Client: The site on this cupin domain-containing protein from an Armatimonadota bacterium mixes greasy side chains with hydroxyls, histidines and charges of both signs. How does a nanobody cover the oily parts while giving the polar ones partners?

The target sequence is: MTKEYFMSEIHNLYEQIEFPKQGILSKTIHESPSGEVNLFMLPKGEKISGHTSSRDAAVFILRGEADFMLGENWHRVKPGDWFFMEAGLVHALNAVDDLVFMLTLFGS

The starting nanobody is: QVQLQESGGGLVQAGGSLRLSCAASGNIRSTDSMGWYRQAPGKEREFVAAILGSDFIVYADSVKGRFTISRDNAKNTVYLQMNSLKPEDTAVYYCASLSYNYWGQGTQVTVSS

Predicted starting complex, target first:
């Protein structure tokens, strides 16, 4: 059985930023058996209510500030912040200003 | 280009159920974010439910436990099962592709008391 490799692509995530007039915009950056990467754009005041994932995830904040709920605790996050969320951790967020973050889901 | 067509709206008594469908034409991926928003007369459009990427299902607090969003990738269709409907759920419901910022034309849901 021959292993096939994905072609490498370079993505400049800052060049992909755009904001919807309302709601949330997401862009798939990478998808493979090892995981997926999505870029999310939320205008100021948008929120994502509490939920869980069946997979481990990581978030990197590219632009803007937000309040992120991780489990039972709220944290103010800013550009450059990175954090990990184990599968099953309840999380939510409120965009304090126009927010851009990269979400990596590990595994399939 | 993706086009979205909602269906399944109508008039229902409080406590009843409806299932909305959103058929997508064109190429959408199983990782594309899809969602439902609604707008009542004289109010701003508000979030109802979404599948973000392939794995995150999120609901507005006002519908959590009553509405269920799901996706059938083989049919390019997203569903919103609405149970225990209340008059406050009366609105035009819009399907949206959050990956491409495309919106359907909406389907009317009217819940009578």
């Amino acid at each position: 059985m021959t292993k096939e490799y994905f072609m490498s692509e370079i993505h400049n995530l800052y060049e992909q930023i755009e904001f919807p007039k309302q709601g949330i915009l997401s862009k798939t950056i990478h998808e493979s058996p090892s995981g997926e990467v999505n870029l999310f754009m939320l205008p100021k005041g948008e929120k994502i209510s509490g939920h869980t994932s069946s997979r481990d995830a990581a978030v990197f904040i590219l632009r803007g500030e937000a309040d992120f709920m991780l489990g039972e605790n709220w944290h103010r996050v800013k550009p450059g912040d990175w954090f990990f969320m184990e599968a099953g951790l309840v999380h939510a967020l409120n965009a304090v200003d126009d927010l851009v973050f990269m979400l990596t889901l590990f595994g399939s | 280009q993706v086009q979205l067509q909602e269906s399944g709206g109508g008039l229902v008594q409080a406590g009843g159920s409806l299932r909305l469908s959103c058929a997508a034409s064109g190429n959408i991926r199983s990782t594309d974010s899809m969602g439902w928003y609604r707008q009542a007369p004289g109010k701003e459009r508000e979030f109802v439910a979404a599948i973000l990427g392939s794995d995150f299902i999120v609901y507005a607090d006002s519908v959590k436990g009553r509405f269920t969003i799901s996706r059938d990738n083989a049919k390019n269709t997203v569903y919103l099962q609405m149970n225990s409907l209340k008059p406050e759920d009366t609105a035009v419901y819009y399907c949206a592709s959050l990956s491409y910022n495309y919106w359907g034309q909406g389907t009317q849901v009217t819940v009578s008391s």

Consultant: Every structure and binding effect here is computed, and nothing is measured. Numbering is sequential along each chain, without an antibody scheme. Initially, the binder's CDR1 meets the target's Ser26, Thr28 and Glu31, and CDR3 also bonds to Ser26. CDR2 stretches from the target's Glu36 and Arg55 across Phe40, Ile48 and His51. Each step is compared with the running best.

Client: What does F56M do in CDR2?

Consultant: It is predicted to be helpful and becomes the running best. The binder's Phe56 lies against the target's His51, Ser53, His91, Leu103 and Leu105, whereas methionine keeps only Ser53 and Leu103. The binder's Asp55 also loses a hydrogen bond to the target's Ser54. Fewer contacts hardly explain a gain, though a flexible chain may fit more comfortably than a rigid ring.

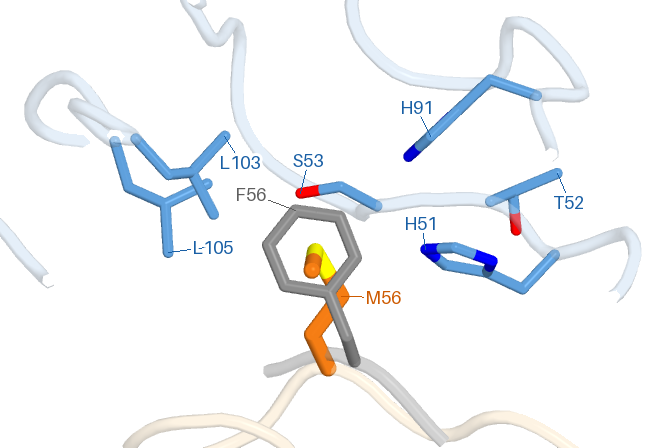
F56M near the target's His51, Ser53, His91 and Leu103, with the old side chain gray, the new one orange and target residues blue. In every panel, a dashed line is a polar contact in that particular model; only those that persist from model to model count as bonds in the text.

Client: And Y59F, also in CDR2?

Consultant: That is predicted to be harmless, with no real gain, so the running best stands. Both residues bond to the target's Ser49 through their backbone, which suggests the tyrosine hydroxyl is dispensable.

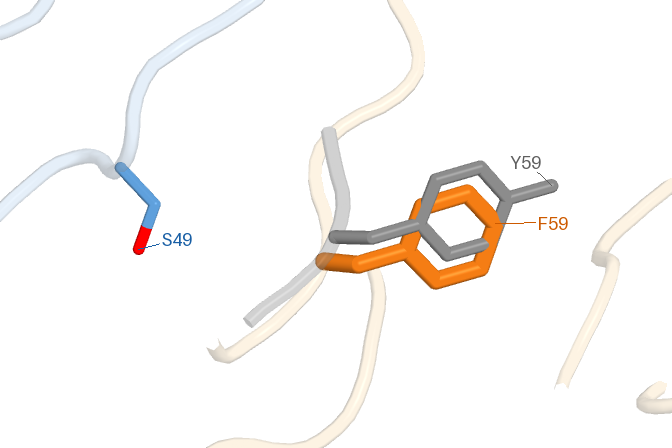
Y59F beside the target's Ser49.

Client: What about S54R with M56Y?

Consultant: The modelled interaction gets much weaker. The binder's Ser54 hydrogen-bonds to the target's Glu36 and Arg55. Arginine trades those bonds for a salt bridge with the target's Glu31, while bringing its positive charge near Arg55. The binder's Tyr56 bonds to the target's His51 and His91, but its Thr31 loses hold of the target's Thr28. Either substitution could be responsible.

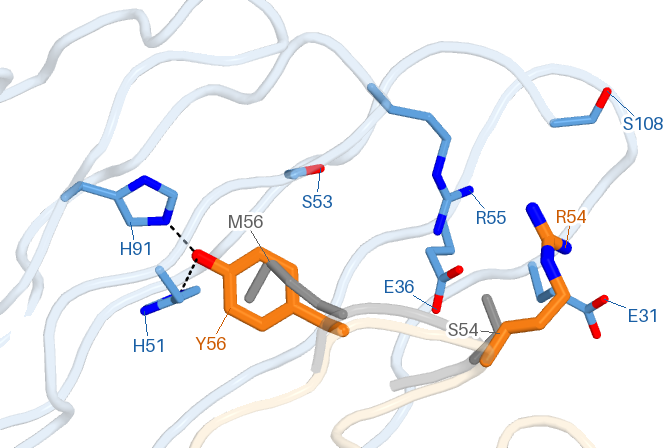
S54R and M56Y among the target's Glu31, Glu36, His51, Arg55 and His91.

Client: And M56Y alone?

Consultant: It is predicted to be very harmful. Tyrosine again bonds to the target's His51 and His91, but the binder's Thr31, Leu52 and Val58 lose packing against the target's Glu36, Ile48 and Ser49, respectively. Since phenylalanine is tolerated, I infer that accommodating the extra hydroxyl unsettles the surrounding fit.

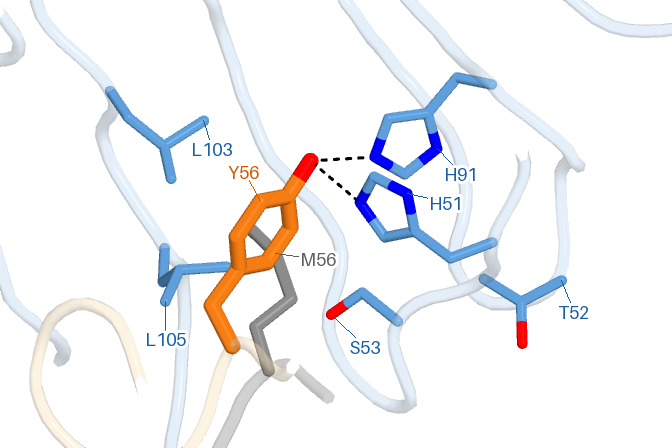
M56Y near the target's His51, Ser53, His91 and Leu103.

Client: How does S99L fare in CDR3?

Consultant: The modelled interaction becomes far weaker, and no reliable binding arrangement emerges. The binder's Ser99 hydrogen-bonds to both the backbone and side chain of the target's Ser26. Leucine has no hydroxyl to offer, and its bulk may crowd that strand.

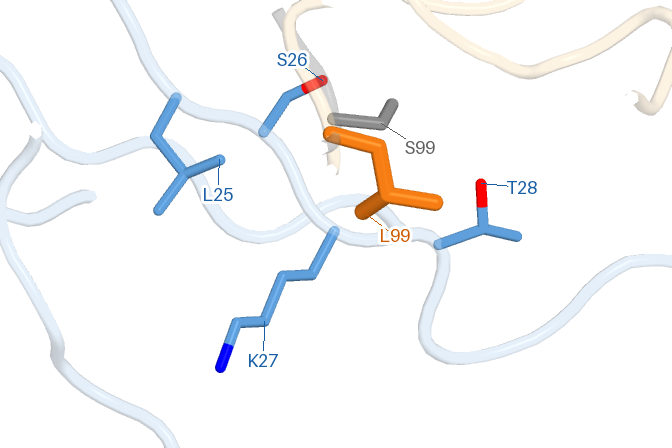
S99L by the target's Leu25, Ser26 and Thr28.

Client: Suppose CDR3 takes L98Y and N101W.

Consultant: Together they are predicted to be severely harmful, leaving the binder's placement uncertain. Its Leu98 pairs backbone to backbone with the target's Ser26, while its Asn101 only grazes the target's Pro20 and Leu25. Large rings might disrupt that pairing, but I cannot separate their effects.

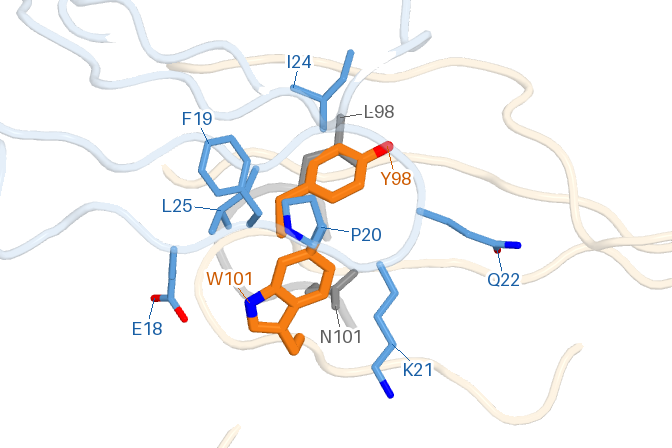
L98Y and N101W near the target's Pro20, Ile24 and Leu25.

Client: What happens with L52D and S99G?

Consultant: The modelled interaction weakens sharply, with no dependable pose. The binder's Leu52 rests on the target's Phe40 and Ile48, an oily patch ill suited to aspartate's charge. Glycine also removes the binder's hydroxyl facing the target's Ser26. Either loss could be enough.

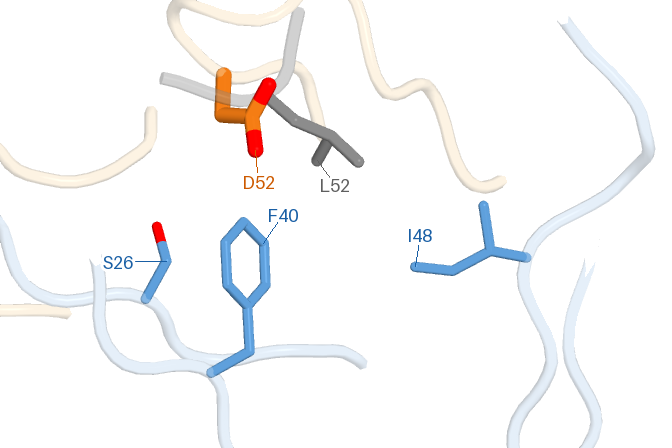
L52D near the target's Ser26, Phe40 and Ile48.

Client: And Y59L?

Consultant: The modelled interaction gets stronger, so leucine joins Met56 in the running best. The backbone hydrogen bond to the target's Ser49 is present before and after, and the contacts leave the gain unexplained.

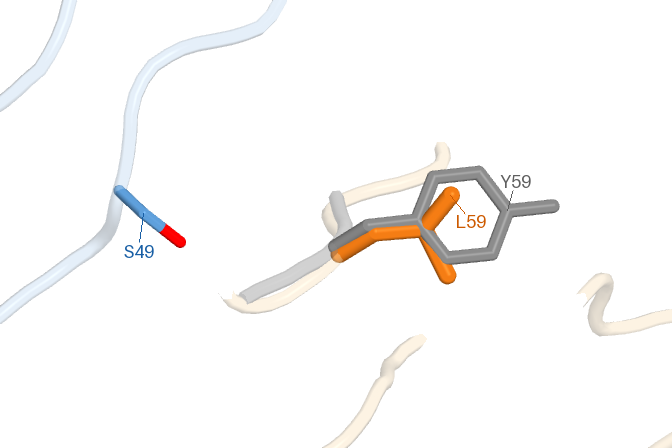
Y59L beside the target's Ser49.

Client: How about S54A with S99R?

Consultant: This step is predicted to be strongly harmful. The binder's Ala54 only brushes the target's Glu36, and its Arg99 scarcely reaches the target's Leu25 and Ser26. The hydrogen bonds of both serines vanish, as does the one from the binder's Thr31 to the target's Thr28. Lost polar anchoring is a plausible cause, though neither substitution is isolated.

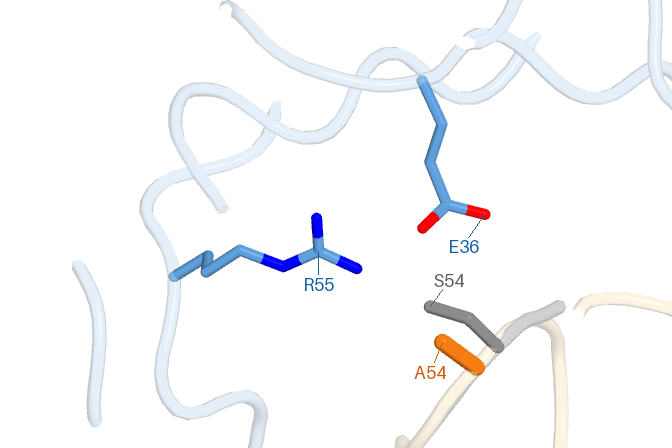
S54A by the target's Glu36 and Arg55.

Client: What do S30K in CDR1 and Y100L in CDR3 do?

Consultant: The pair is predicted to be helpful, and both enter the running best. Before and after, the binder's position 30 just skims the target's Glu31, and its position 100 skims the target's Leu25. Lysine could offer some attraction to the glutamate, but no salt bridge appears. The contacts reveal neither why the pair helps nor which member matters.

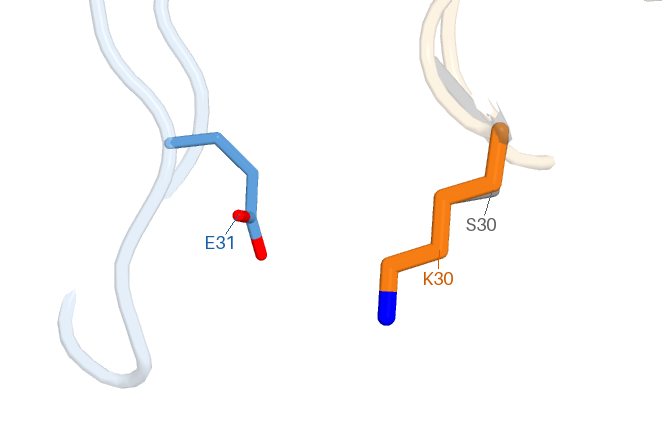
S30K near the target's Glu31.

Client: What about I57A in CDR2?

Consultant: The modelled interaction gets weaker. Isoleucine and alanine both make only glancing contact with the target's His51, so the interface offers little explanation. The larger side chain may support the binder's own loop.

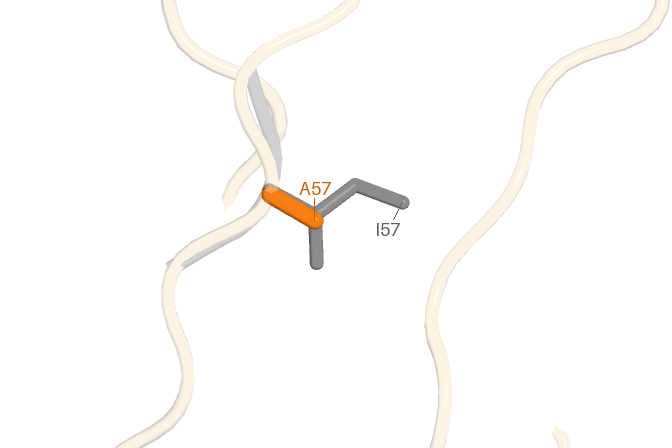
I57A, with no target residue close enough to be drawn.

Client: And G53P with D55L in that loop?

Consultant: They are predicted to be very harmful, and the binder shifts. Its Gly53 sits lightly by the target's Glu36 and Asn38, whereas proline presses on the target's Leu105. Leucine gives up the salt bridge from the binder's Asp55 to the target's Arg55. The binder's Arg29 and Glu44 gain salt bridges to the target's Glu31 and Lys21, but hydrogen bonds to the target's Thr28 and Glu36 are lost. A stiffer loop, the missing charge or both may be responsible.

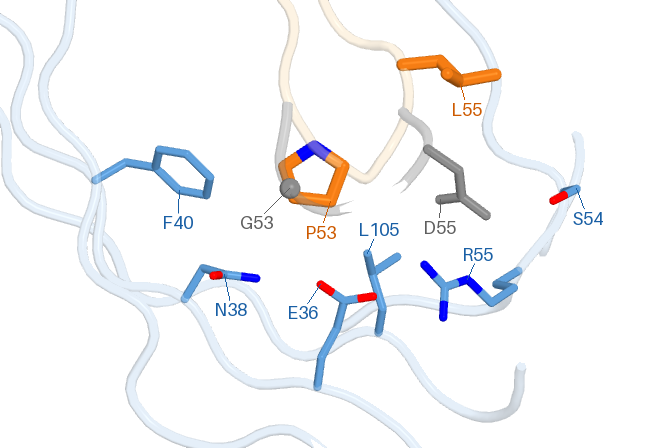
G53P and D55L near the target's Glu36, Asn38, Arg55 and Leu105.

Client: What does D55T do by itself?

Consultant: It is predicted to be harmful. The salt bridge with the target's Arg55 becomes a neutral hydrogen bond, suggesting that the binder's negative charge contributes something a hydroxyl cannot replace.

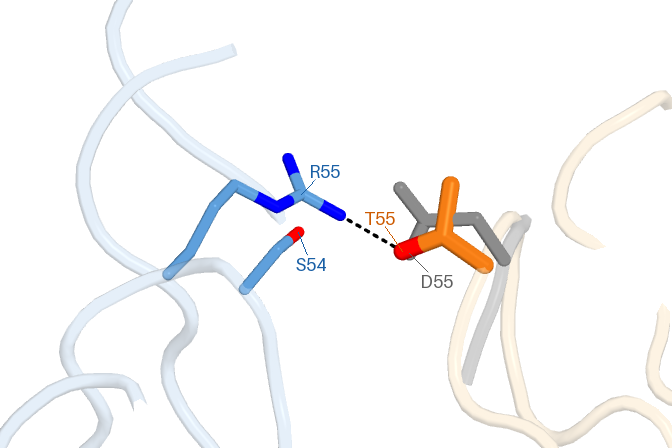
D55T beside the target's Ser54 and Arg55.

Client: And S54T with D55N?

Consultant: Again the modelled interaction gets weaker. The binder's Thr54 preserves serine's hydrogen bonds and adds packing on the target's Glu36, which the binder's Thr31 stops packing against. Asparagine reduces the salt bridge with the target's Arg55 to a hydrogen bond. That echoes the previous step, although the threonine may contribute too.

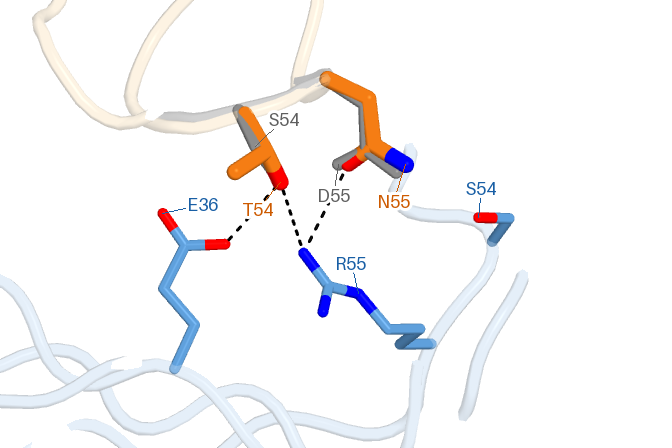
S54T and D55N by the target's Glu36, Ser54 and Arg55.

Client: What if M56Y is combined with L59Y?

Consultant: The combination is predicted to be highly harmful. The binder's Tyr56 spreads over more of the target than methionine and bonds to its His91. The binder's Tyr59 makes the backbone bond to the target's Ser49, which Leu59 now only grazes. These added contacts do not explain the drop, but earlier single substitutions disfavor tyrosine at both positions.

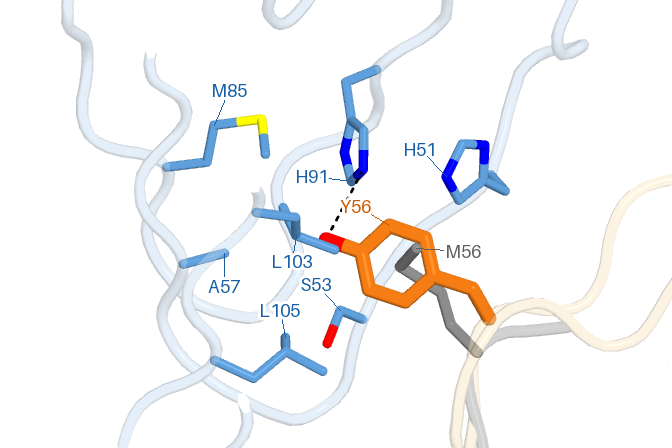
M56Y near the target's His51, His91, Leu103 and Leu105.

Client: How does S54D fare?

Consultant: The modelled interaction gets far weaker, and no trustworthy pose remains. The binder's serine bridges the target's Glu36 and Arg55. Aspartate might suit the arginine, but it probably repels the glutamate and cannot donate the hydroxyl's hydrogen bond.

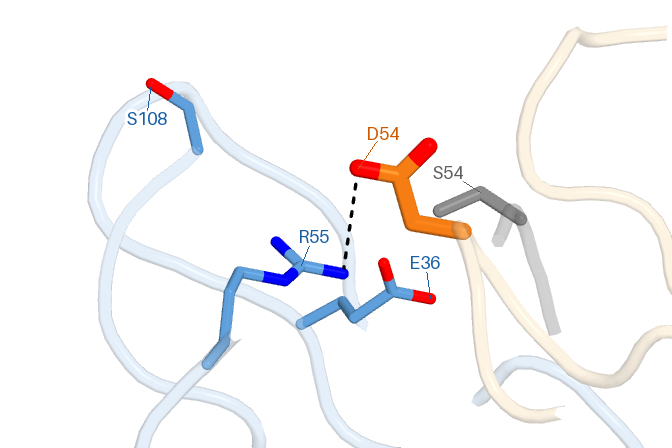
S54D near the target's Glu36 and Arg55.

Client: And V58I with L98F?

Consultant: That step is predicted to be severely harmful, with no convincing placement of the binder. Its Val58 nestles against the target's Ile48, Ser49 and His51, and its Leu98 pairs with the backbone of the target's Ser26. Both replacements are larger, so crowding at either position is possible.

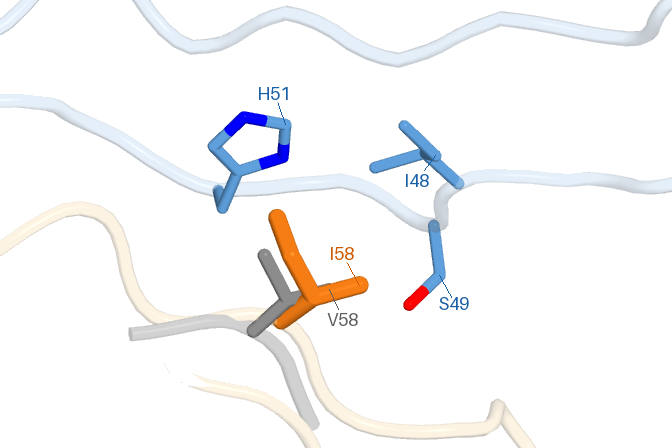
V58I by the target's Ile48, Ser49 and His51.

Client: What about T31K in CDR1?

Consultant: It makes the modelled interaction much weaker. The binder's threonine bonds to the target's Thr28 and fits against Thr28, Glu31 and Glu36. Lysine engages only Glu31, forming a salt bridge, and the binder's Ser99 loses a hydrogen bond to the target's Ser26. An exposed charge pair apparently cannot replace that compact fit.

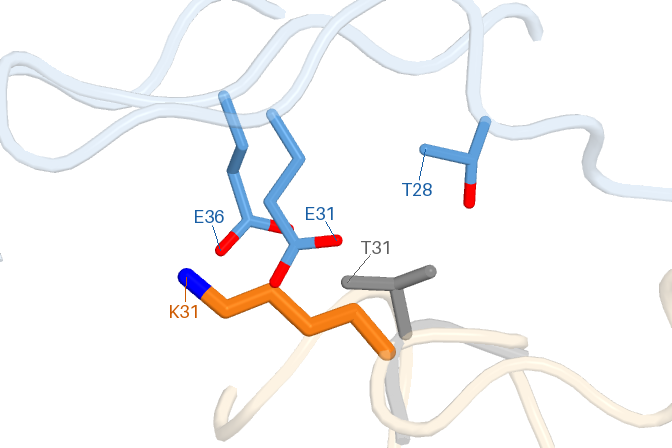
T31K among the target's Thr28, Glu31 and Glu36.

Client: And V58A?

Consultant: It is predicted to be very harmful. Alanine hardly reaches the target's Ile48 and Ser49 and loses His51, so it likely leaves a gap that valine fills.

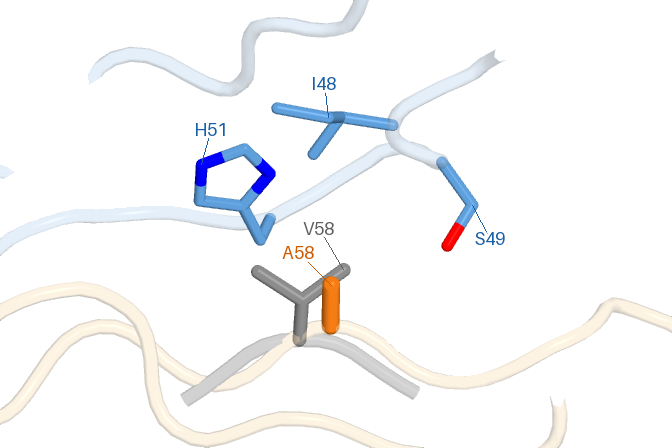
V58A near the target's Ile48, Ser49 and His51.

Client: Which design comes out best overall?

Consultant: The one carrying S30K, F56M, Y59L and Y100L. Its modelled interaction is much stronger than the starting design's, with moderate confidence in the predicted interface.

Its sequence is: QVQLQESGGGLVQAGGSLRLSCAASGNIRKTDSMGWYRQAPGKEREFVAAILGSDMIVLADSVKGRFTISRDNAKNTVYLQMNSLKPEDTAVYYCASLSLNYWGQGTQVTVSS

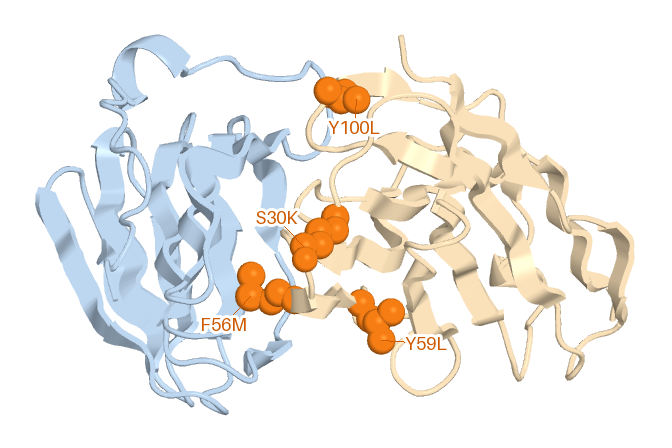
The whole final complex, with the target pale blue, the binder pale orange and side chains that differ from the start as orange spheres.

Client: So what does this target want from a binder?

Consultant: The predictions favor small polar anchors around closely fitted hydrophobic side chains. The binder's Thr31 meets the target's Thr28, while its Ser33, Ser99 and Leu98 backbone hold the target's Ser26. Its Ser54 supplies a neutral hydroxyl between the target's Glu36 and Arg55, and its Asp55 supplies a negative charge for that arginine.

For packing, they favor the binder's Val58 against the target's Ile48 and His51, and flexible Met56 against the target's Leu103. The binder's Leu52 covers the target's Phe40 and Ile48, though it is never changed alone. At the edges, the binder does better with Ile57, Leu59 and the Lys30 and Leu100 pair, for reasons the contacts leave open.

On the binder, the predictions argue against tyrosine at 56, lysine at 31, aspartate at 54, leucine at 99, shrinking Val58 or neutralizing Asp55. A new hydrogen bond or salt bridge appears to be a poor trade when it disturbs the existing fit.